Mutations in a nanobody designed against a DUF4325 domain-containing protein

The target was a DUF4325 domain-containing protein from an Oxalobacteraceae bacterium.

Target sequence: MKPSLRTPNEIGIRFLGSRDRARELRHQVEKMLAESGEVTLDFSDIQVGQSFVDELVGVLLLVRGPGVLEQLIFKSCAPNVRAAIEFVVADRYDEYVRTRAH

Starting nanobody, numbered sequentially along the chain: QVQLQESGGGLVQPGGSLRLSCAASGRTSSDYDMSWFRQAPGKEREFVAVAPPGGGRAFYADSVQGRFTVSRDDAKNTVYLQMNSLKPEDTAVYYCAISSGDDGRFGLPYWGQGTQVTVSS

Predicted starting complex, target first:
């Protein structure tokens, strides 16, 4: 299995968080997960809102289940980005259990 | 094992104040986020506040900004939530949480059992 970018299985998060751009990035991440099994999301110098984080990470968790968190590394997150990720993860985990674990 | 114990809940009148505490055991460092969530009857759980490690800037939900202050005492491995100017809509069970991941990973947070806050005249 090989990364879809250069050598590392790392993707840079390029800012300005619309859900449309987060969705596009999420599709890239899904492809990388299929190829490498682990993906690094680089948030260096990035300001993103909770809706961006939810579309990128929250939807992944809903679709693939909570185990996907073991396949993701979150690099260089500012404190507000870390808070957004933790909140989204908790919220979508609860939704996943409610809707799929009958 | 990580265990979280909340305290400080109770009944208070509108405009009043309460201070919640949450002591964490089973960890020897303080390099994790400590946070508060709440769940009102018939509503989904909502984020309230987070205190990052190392004295980083706290973050708050818009609904509590300016009224609540989160702080931590790393020597006691304890997070606090000072709640001022309380309103009836702040009525909820308040849960504390700490992050479970490291090295750039996020896991499910560890949760406390919750403490009831009731704001009523």
């Amino acid at each position: 299995m090989k990364p879809s970018l250069r050598t590392p299985n790392e993707i840079g998060i390029r800012f300005l968080g619309s859900r449309d751009r987060a969705r596009e990035l999420r599709h890239q991440v899904e492809k990388m997960l299929a190829e490498s099994g682990e993906v690094t999301l680089d948030f260096s110098d990035i300001q993103v809102g909770q809706s961006f984080v939810d579309e990128l990470v929250g939807v992944l968790l809903l679709v693939r289940g909570p185990g996907v968190l073991e396949q993701l590394i979150f690099k260089s997150c500012a404190p507000n980005v870390r808070a957004a990720i933790e909140f989204v993860v908790a919220d979508r985990y609860d939704e996943y259990v409610r809707t799929r674990a009958h | 094992q990580v265990q979280l114990q909340e305290s400080g809940g109770g009944l208070v009148q509108p405009g009043g104040s309460l201070r919640l505490s949450c002591a964490a055991s089973g960890r020897t460092s303080s390099d994790y986020d400590m946070s508060w969530f709440r769940q009102a009857p018939g509503k989904e759980r909502e984020f309230v506040a987070v205190a990052p490690p190392g004295g980083g800037r706290a973050f708050y939900a818009d609904s509590v900004q300016g009224r609540f202050t989160v702080s931590r005492d790393d020597a006691k491995n304890t997070v606090y939530l000072q709640m001022n100017s309380l309103k009836p809509e702040d009525t909820a069970v308040y849960y504390c949480a700490i992050s479970s991941g490291d090295d750039g990973r996020f896991g499910l947070p560890y949760w406390g059992q919750g403490t009831q806050v009731t704001v009523s005249s």

All structures and binding effects described here were inferred by computation, and none was observed experimentally.

The first candidate carried lysine in place of Phe59 and asparagine in place of Ser99, a pair predicted to destabilize binding. Phe59, in CDR2, had rested against target Pro79 and Asn80, while Ser99, in CDR3, only grazed target Glu86. The variant could not be placed reliably on the target. Loss of the aromatic surface may have mattered, but the two mutations were not separated, and the starting design remained the current lead.

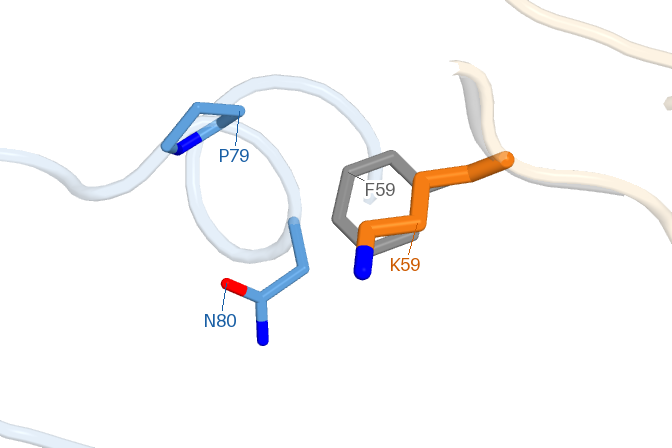
Lysine in place of Phe59, overlaid on the earlier pose near target Pro79 and Asn80, with the old side chain gray, the new one orange and target residues blue. Each close-up shows one of several predicted models, with close polar atoms joined by dashes; only those that persist from model to model count as bonds in the text.

With arginine in place of Gly104, the modelled hold on the target loosened. This CDR3 glycine had formed a backbone-to-backbone hydrogen bond with Phe74, in a target strand, and no dependable binding mode emerged without it. Such pairing brings two main chains close together, which may have left little room for a long side chain.

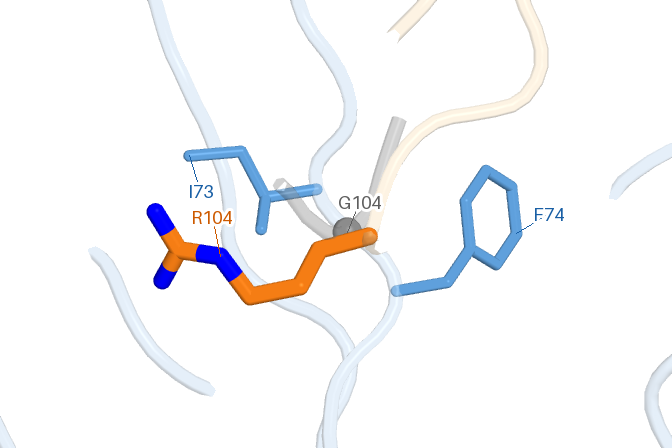
Arginine in place of Gly104, with target Ile73 and Phe74.

The variant with tyrosine in place of Val50 and tryptophan in place of Gly104 showed reduced predicted binding, and its position on the target was uncertain. Val50, in CDR2, had made no consistent contact. A bulky residue at 104 could again have disturbed the pairing with target Phe74, although the tyrosine may also have contributed.

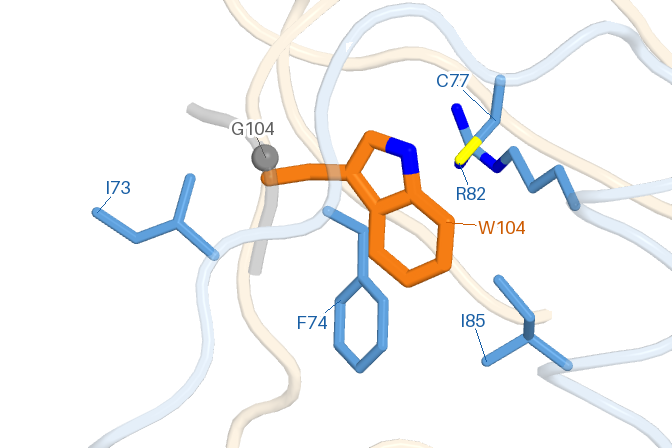
Tryptophan in place of Gly104, with target Ile73, Phe74, Cys77, Arg82 and Ile85.

With glycine in place of Arg105 and phenylalanine in place of Leu108, both in CDR3, the interaction was computed to be disfavoured. Arg105 had formed a salt bridge with target Glu38, hydrogen-bonded to the backbone of target Glu70 and lain along target Ile73, while Leu108 had touched target Tyr93. No convincing complex was obtained. Glycine can reproduce none of the arginine's side-chain interactions, but the effect of the larger residue at 108 was not isolated.

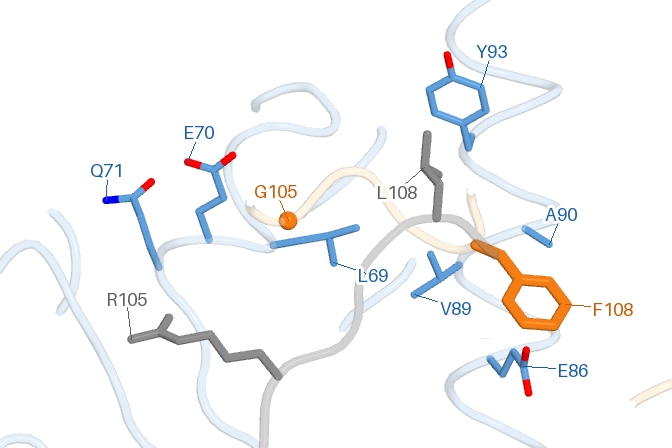
Glycine in place of Arg105 and phenylalanine in place of Leu108, overlaid on the earlier pose near target Leu69, Glu70, Val89 and Tyr93.

The sequence containing asparagine in place of Phe106 was predicted to bind more loosely. The CDR3 phenylalanine had sat among target Phe74, Arg82, Ile85 and Glu86, whereas the variant found no well-defined position. A small polar amide was probably a poor match for the nonpolar surface offered by those side chains.

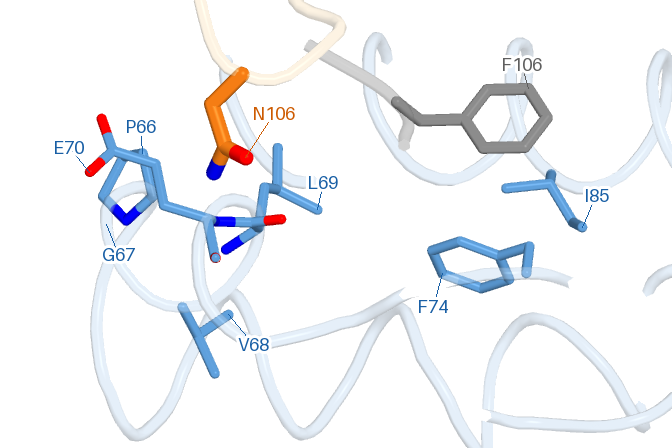
Asparagine in place of Phe106, overlaid on the earlier pose with target Leu69, Glu70, Phe74 and Ile85 among the residues drawn.

Threonine in place of Arg105, together with glutamine in place of Phe106, pushed predicted binding downward and left the arrangement of the complex unresolved. The pair removed both the positive charge facing target Glu38 and the ring beside target Phe74 and Ile85. Either loss could have accounted for the result.

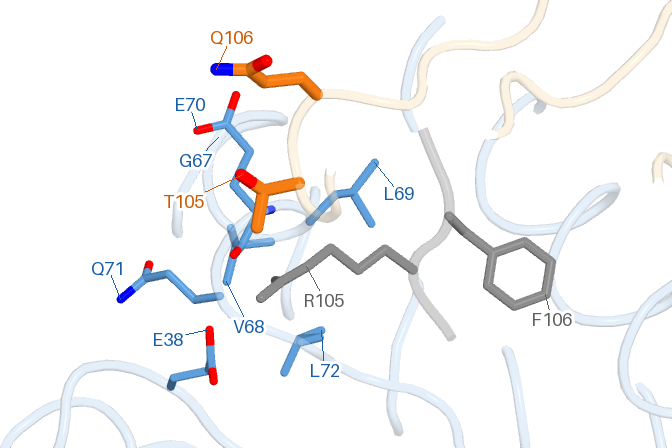
Threonine in place of Arg105 and glutamine in place of Phe106, overlaid on the earlier pose near target Glu38, Leu69, Glu70 and Leu72.

Aspartate in place of Arg105 was computed to be destabilizing for binding, and it too gave no trustworthy pose. A carboxylate would be expected to repel target Glu38 and cannot donate the hydrogen bond to the backbone of target Glu70. This single mutation supported a role for the arginine itself.

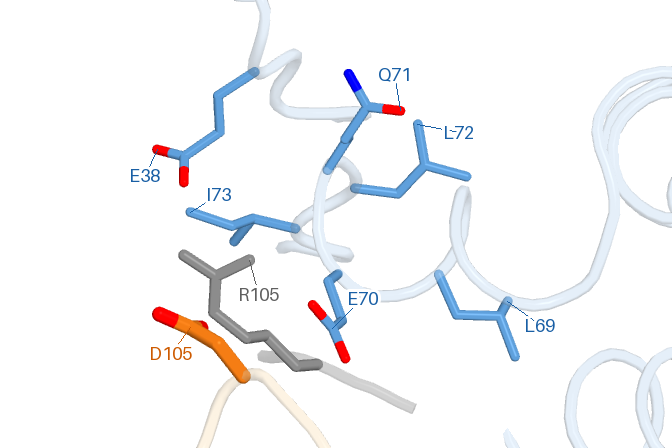
Aspartate in place of Arg105, overlaid on the earlier pose near target Glu38, Glu70 and Ile73.

With valine in place of Asp33, the predicted hold on the target weakened. This CDR1 aspartate had formed a salt bridge with target Arg82, and the variant did not settle into a clear binding mode. A nonpolar branch plausibly suited this charged part of the target helix poorly. The starting design was still the current lead.

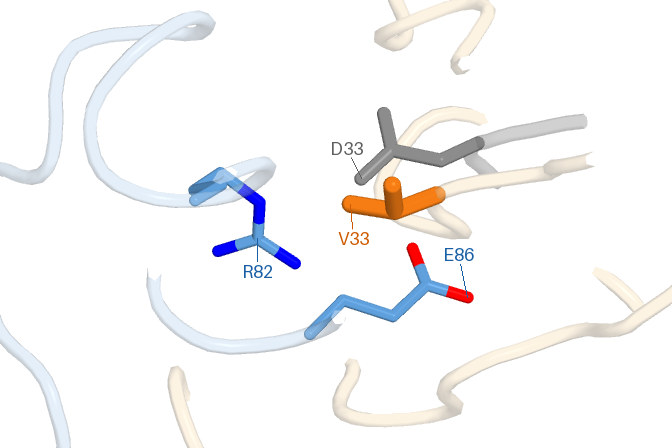
Valine in place of Asp33, with target Arg82 and Glu86.

The variant with isoleucine in place of Phe106 showed improved binding in the model. Isoleucine kept the contacts with target Phe74, Ile85 and Glu86, gave up target Arg82 and reached target Val89. Binder Ser99 gained a hydrogen bond to target Glu86, while binder Asp33 lost its salt bridge. A branched aliphatic group appeared to fit well here, preserving the hydrophobic character that the amides had lacked. This candidate became the current lead.

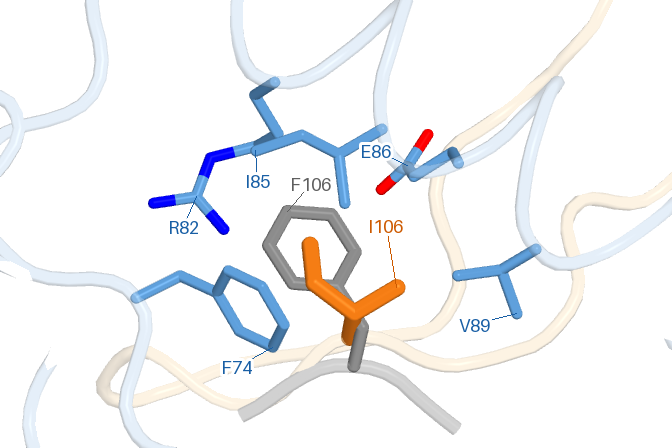
Isoleucine in place of Phe106, with target Phe74, Arg82, Ile85, Glu86 and Val89.

With histidine in place of Gly107 and proline in place of Leu108, the interaction was predicted to be favoured. Gly107 had scarcely reached target Glu86, whereas histidine lay against target Leu69 and hydrogen-bonded to target Glu70. Proline retained the leucine's contacts with target Val89, Ala90 and Tyr93, although binder Ile106 lost touch with Val89. The new histidine contacts or a stiffer CDR3 could have explained the gain, and both mutations were carried forward in the current lead.

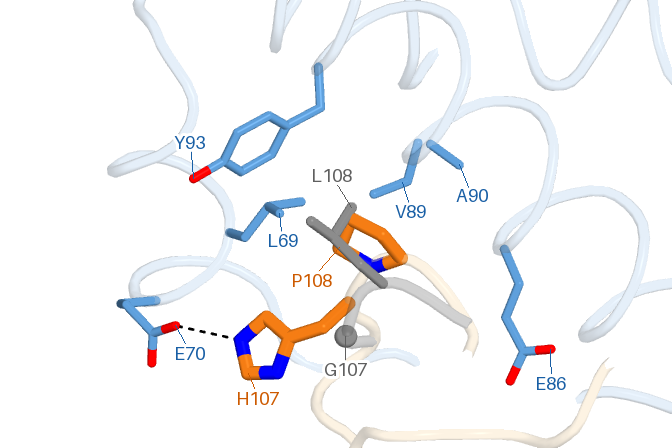
Histidine in place of Gly107 and proline in place of Leu108, with target Leu69, Glu70, Glu86, Val89, Ala90 and Tyr93.

The sequence containing phenylalanine in place of Ile106 was predicted to bind far more loosely. Isoleucine had nestled against target Phe74, Ile85 and Glu86, and the reversion left no credible pose. Because the starting design had accommodated phenylalanine, the ring may have been harder to fit beside binder His107 and Pro108.

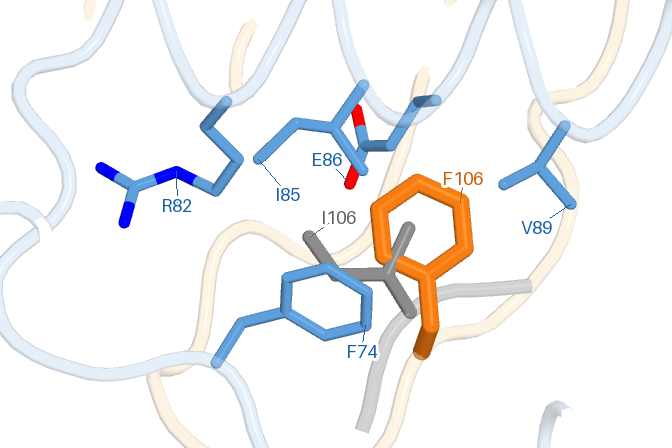
Phenylalanine in place of Ile106, with target Phe74, Arg82, Ile85, Glu86 and Val89.

Isoleucine in place of Pro52 pushed computed binding sharply downward. The CDR2 proline had leaned on target Pro79, and the variant could not be positioned with any certainty. So modest a contact did not readily explain so large a loss, and the proline may also have maintained the shape of its loop.

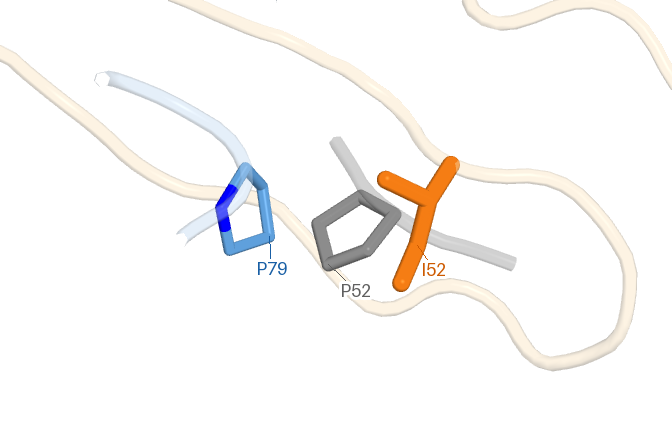
Isoleucine in place of Pro52, with target Pro79.

Isoleucine in place of His107 was predicted to be strongly destabilizing. The contact with target Leu69 and the hydrogen bond to target Glu70 disappeared, and isoleucine merely brushed target Glu86 and Val89. New contacts of binder Ile106 with target Val89 and binder Pro109 with target Ala90 did not compensate. The comparison suggested that the polar ring of histidine served this position better than an aliphatic branch.

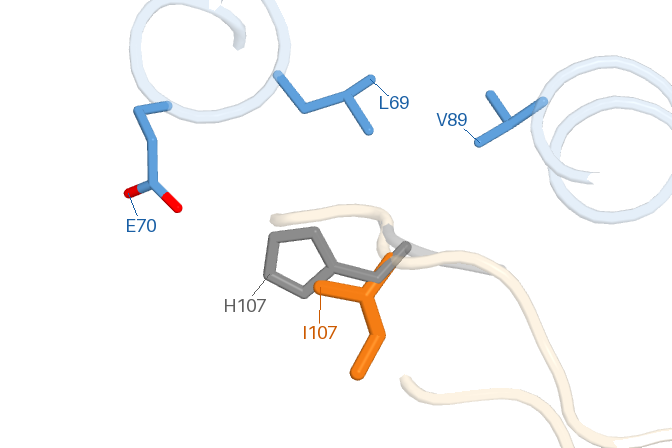
Isoleucine in place of His107, with target Leu69, Glu70 and Val89.

With asparagine in place of Pro109, in CDR3, the modelled hold on the target was essentially unchanged. Proline had touched target Glu86, while asparagine made no lasting contact and the nanobody shifted. Binder Asp33 gained target Pro79 and Ala83, and binder Glu44 hydrogen-bonded to target Tyr93. In the framework, Phe37 lost target Ala83 and Phe87, and Arg45 also lost Phe87. These changes apparently balanced, and the current lead was retained.

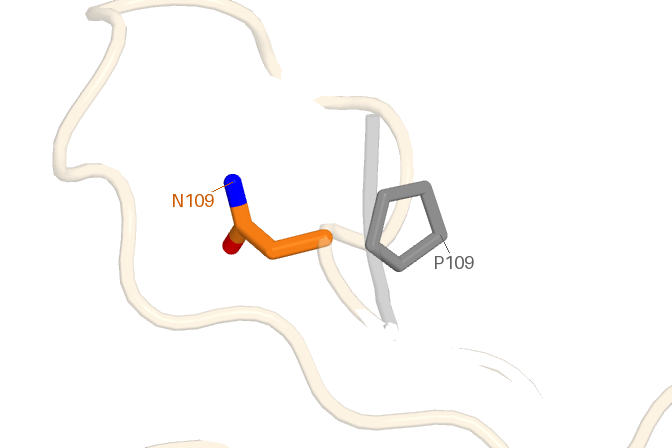
Asparagine in place of Pro109, with the earlier binder overlaid on the new pose and no target residue near enough to be drawn.

The variant with tryptophan in place of Gly101 showed stronger predicted binding. This CDR3 glycine had no regular partner, whereas tryptophan lay against target Phe74, Arg82, Ile85 and Glu86, the residues originally contacted by binder Phe106, and hydrogen-bonded to Glu86. The pose moved, bringing binder Phe37 from target Ala83 to Ala90 and binder Asp33 against the like-charged target Glu86. Binder Phe47 and Val50 lost target Asn80 and Pro79, respectively. The indole, with its broad face and hydrogen-bond donor, probably outweighed these costs, and the candidate became the current lead.

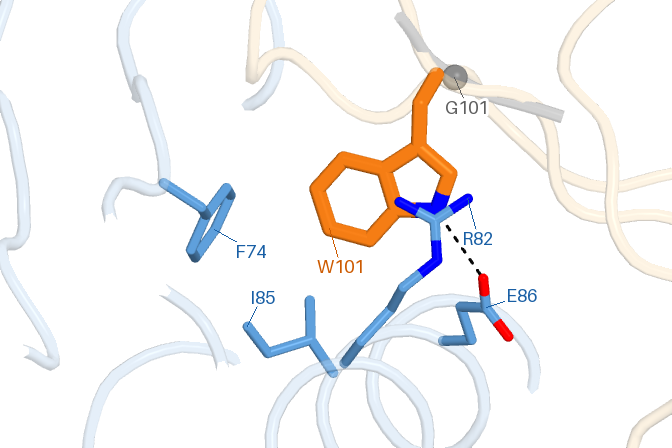
Tryptophan in place of Gly101, with target Phe74, Arg82, Ile85 and Glu86.

With histidine in place of Phe59, the interaction was computed to be largely unaffected. Both residues rested on target Asn80 and Ala83, which suggested that either flat ring could serve. The mutation was not carried forward.

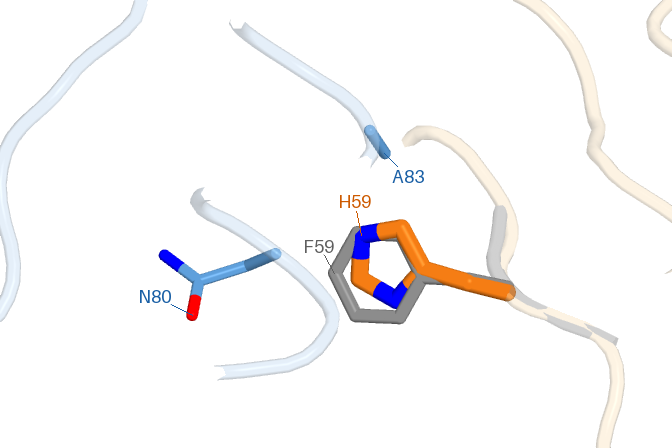
Histidine in place of Phe59, with target Asn80 and Ala83.

The sequence containing glutamine in place of Trp101 was predicted to bind less tightly. Glutamine touched and hydrogen-bonded to target Arg82 but lost target Phe74, Ile85 and Glu86. The pose shifted, and the surrounding contacts largely reverted to those seen with glycine. A polar group alone apparently could not replace the large aromatic surface.

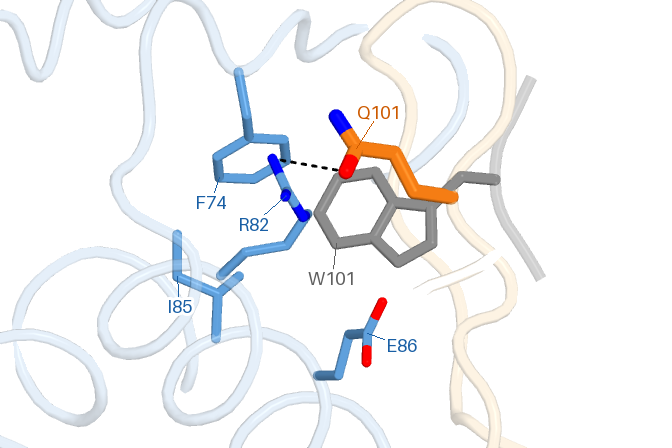
Glutamine in place of Trp101, with target Phe74, Arg82, Ile85 and Glu86.

Asparagine in place of Asp33 lowered predicted binding. In the current lead, the aspartate again formed a salt bridge with target Arg82, despite lying against target Glu86. Asparagine exchanged that bridge and the repulsion for a hydrogen bond to Glu86. Binder Ile106 gained contact with target Ile85, but binder Trp111 lost its hydrogen bond to the backbone of target Ala90. Taken with the valine result, this suggested that the negative charge was useful on balance.

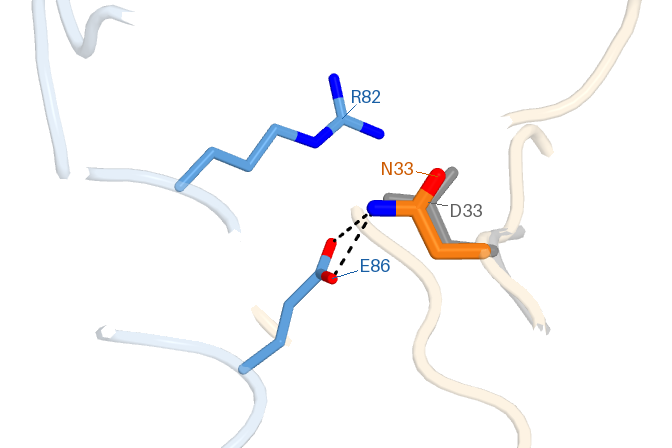
Asparagine in place of Asp33, with target Arg82 and Glu86.

The best design overall carried tryptophan in place of Gly101, isoleucine in place of Phe106, histidine in place of Gly107 and proline in place of Leu108. It was predicted to bind far better than the starting nanobody, with a confidently modelled interface.

Final sequence: QVQLQESGGGLVQPGGSLRLSCAASGRTSSDYDMSWFRQAPGKEREFVAVAPPGGGRAFYADSVQGRFTVSRDDAKNTVYLQMNSLKPEDTAVYYCAISSWDDGRIHPPYWGQGTQVTVSS

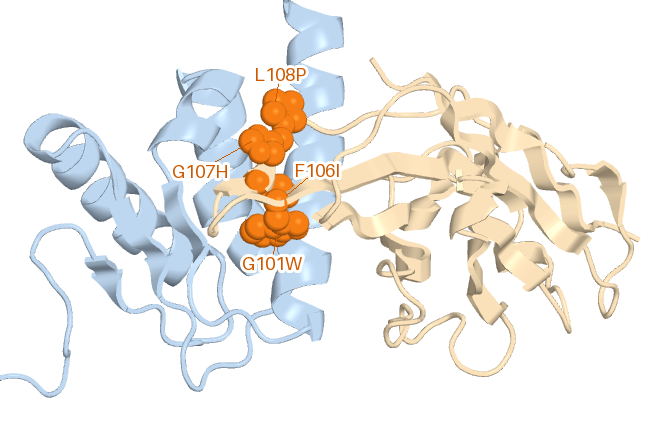
The whole final complex, with the target pale blue, the binder pale orange and side chains that differ from the start shown as orange spheres.

The predictions favoured a binder whose CDR3 covered target Phe74 and the helix running through Arg82, Ile85, Glu86 and Val89, using a large aromatic hydrogen-bond donor at 101 and a branched hydrophobic residue at 106. They also favoured glycine at 104 for backbone pairing with target Phe74, arginine at 105 facing target Glu38, aspartate at 33 facing target Arg82, and proline at 52. Histidine at 107 was preferred to isoleucine, although its contacts did not persist in the final model, where the accompanying Pro108 met target Leu69 and Tyr93. Framework Phe37, Phe47 and Trp111 together covered target Ala83, Phe87 and Ala90, and binder Arg45 formed salt bridges with target Asp91 and Asp94. Position 59 tolerated histidine, and position 109 tolerated asparagine before Trp101 was introduced. The models argued against bulk at 104, a negative charge at 105, polar amides at 101 or 106, a return to phenylalanine at 106, and neutral residues at 33.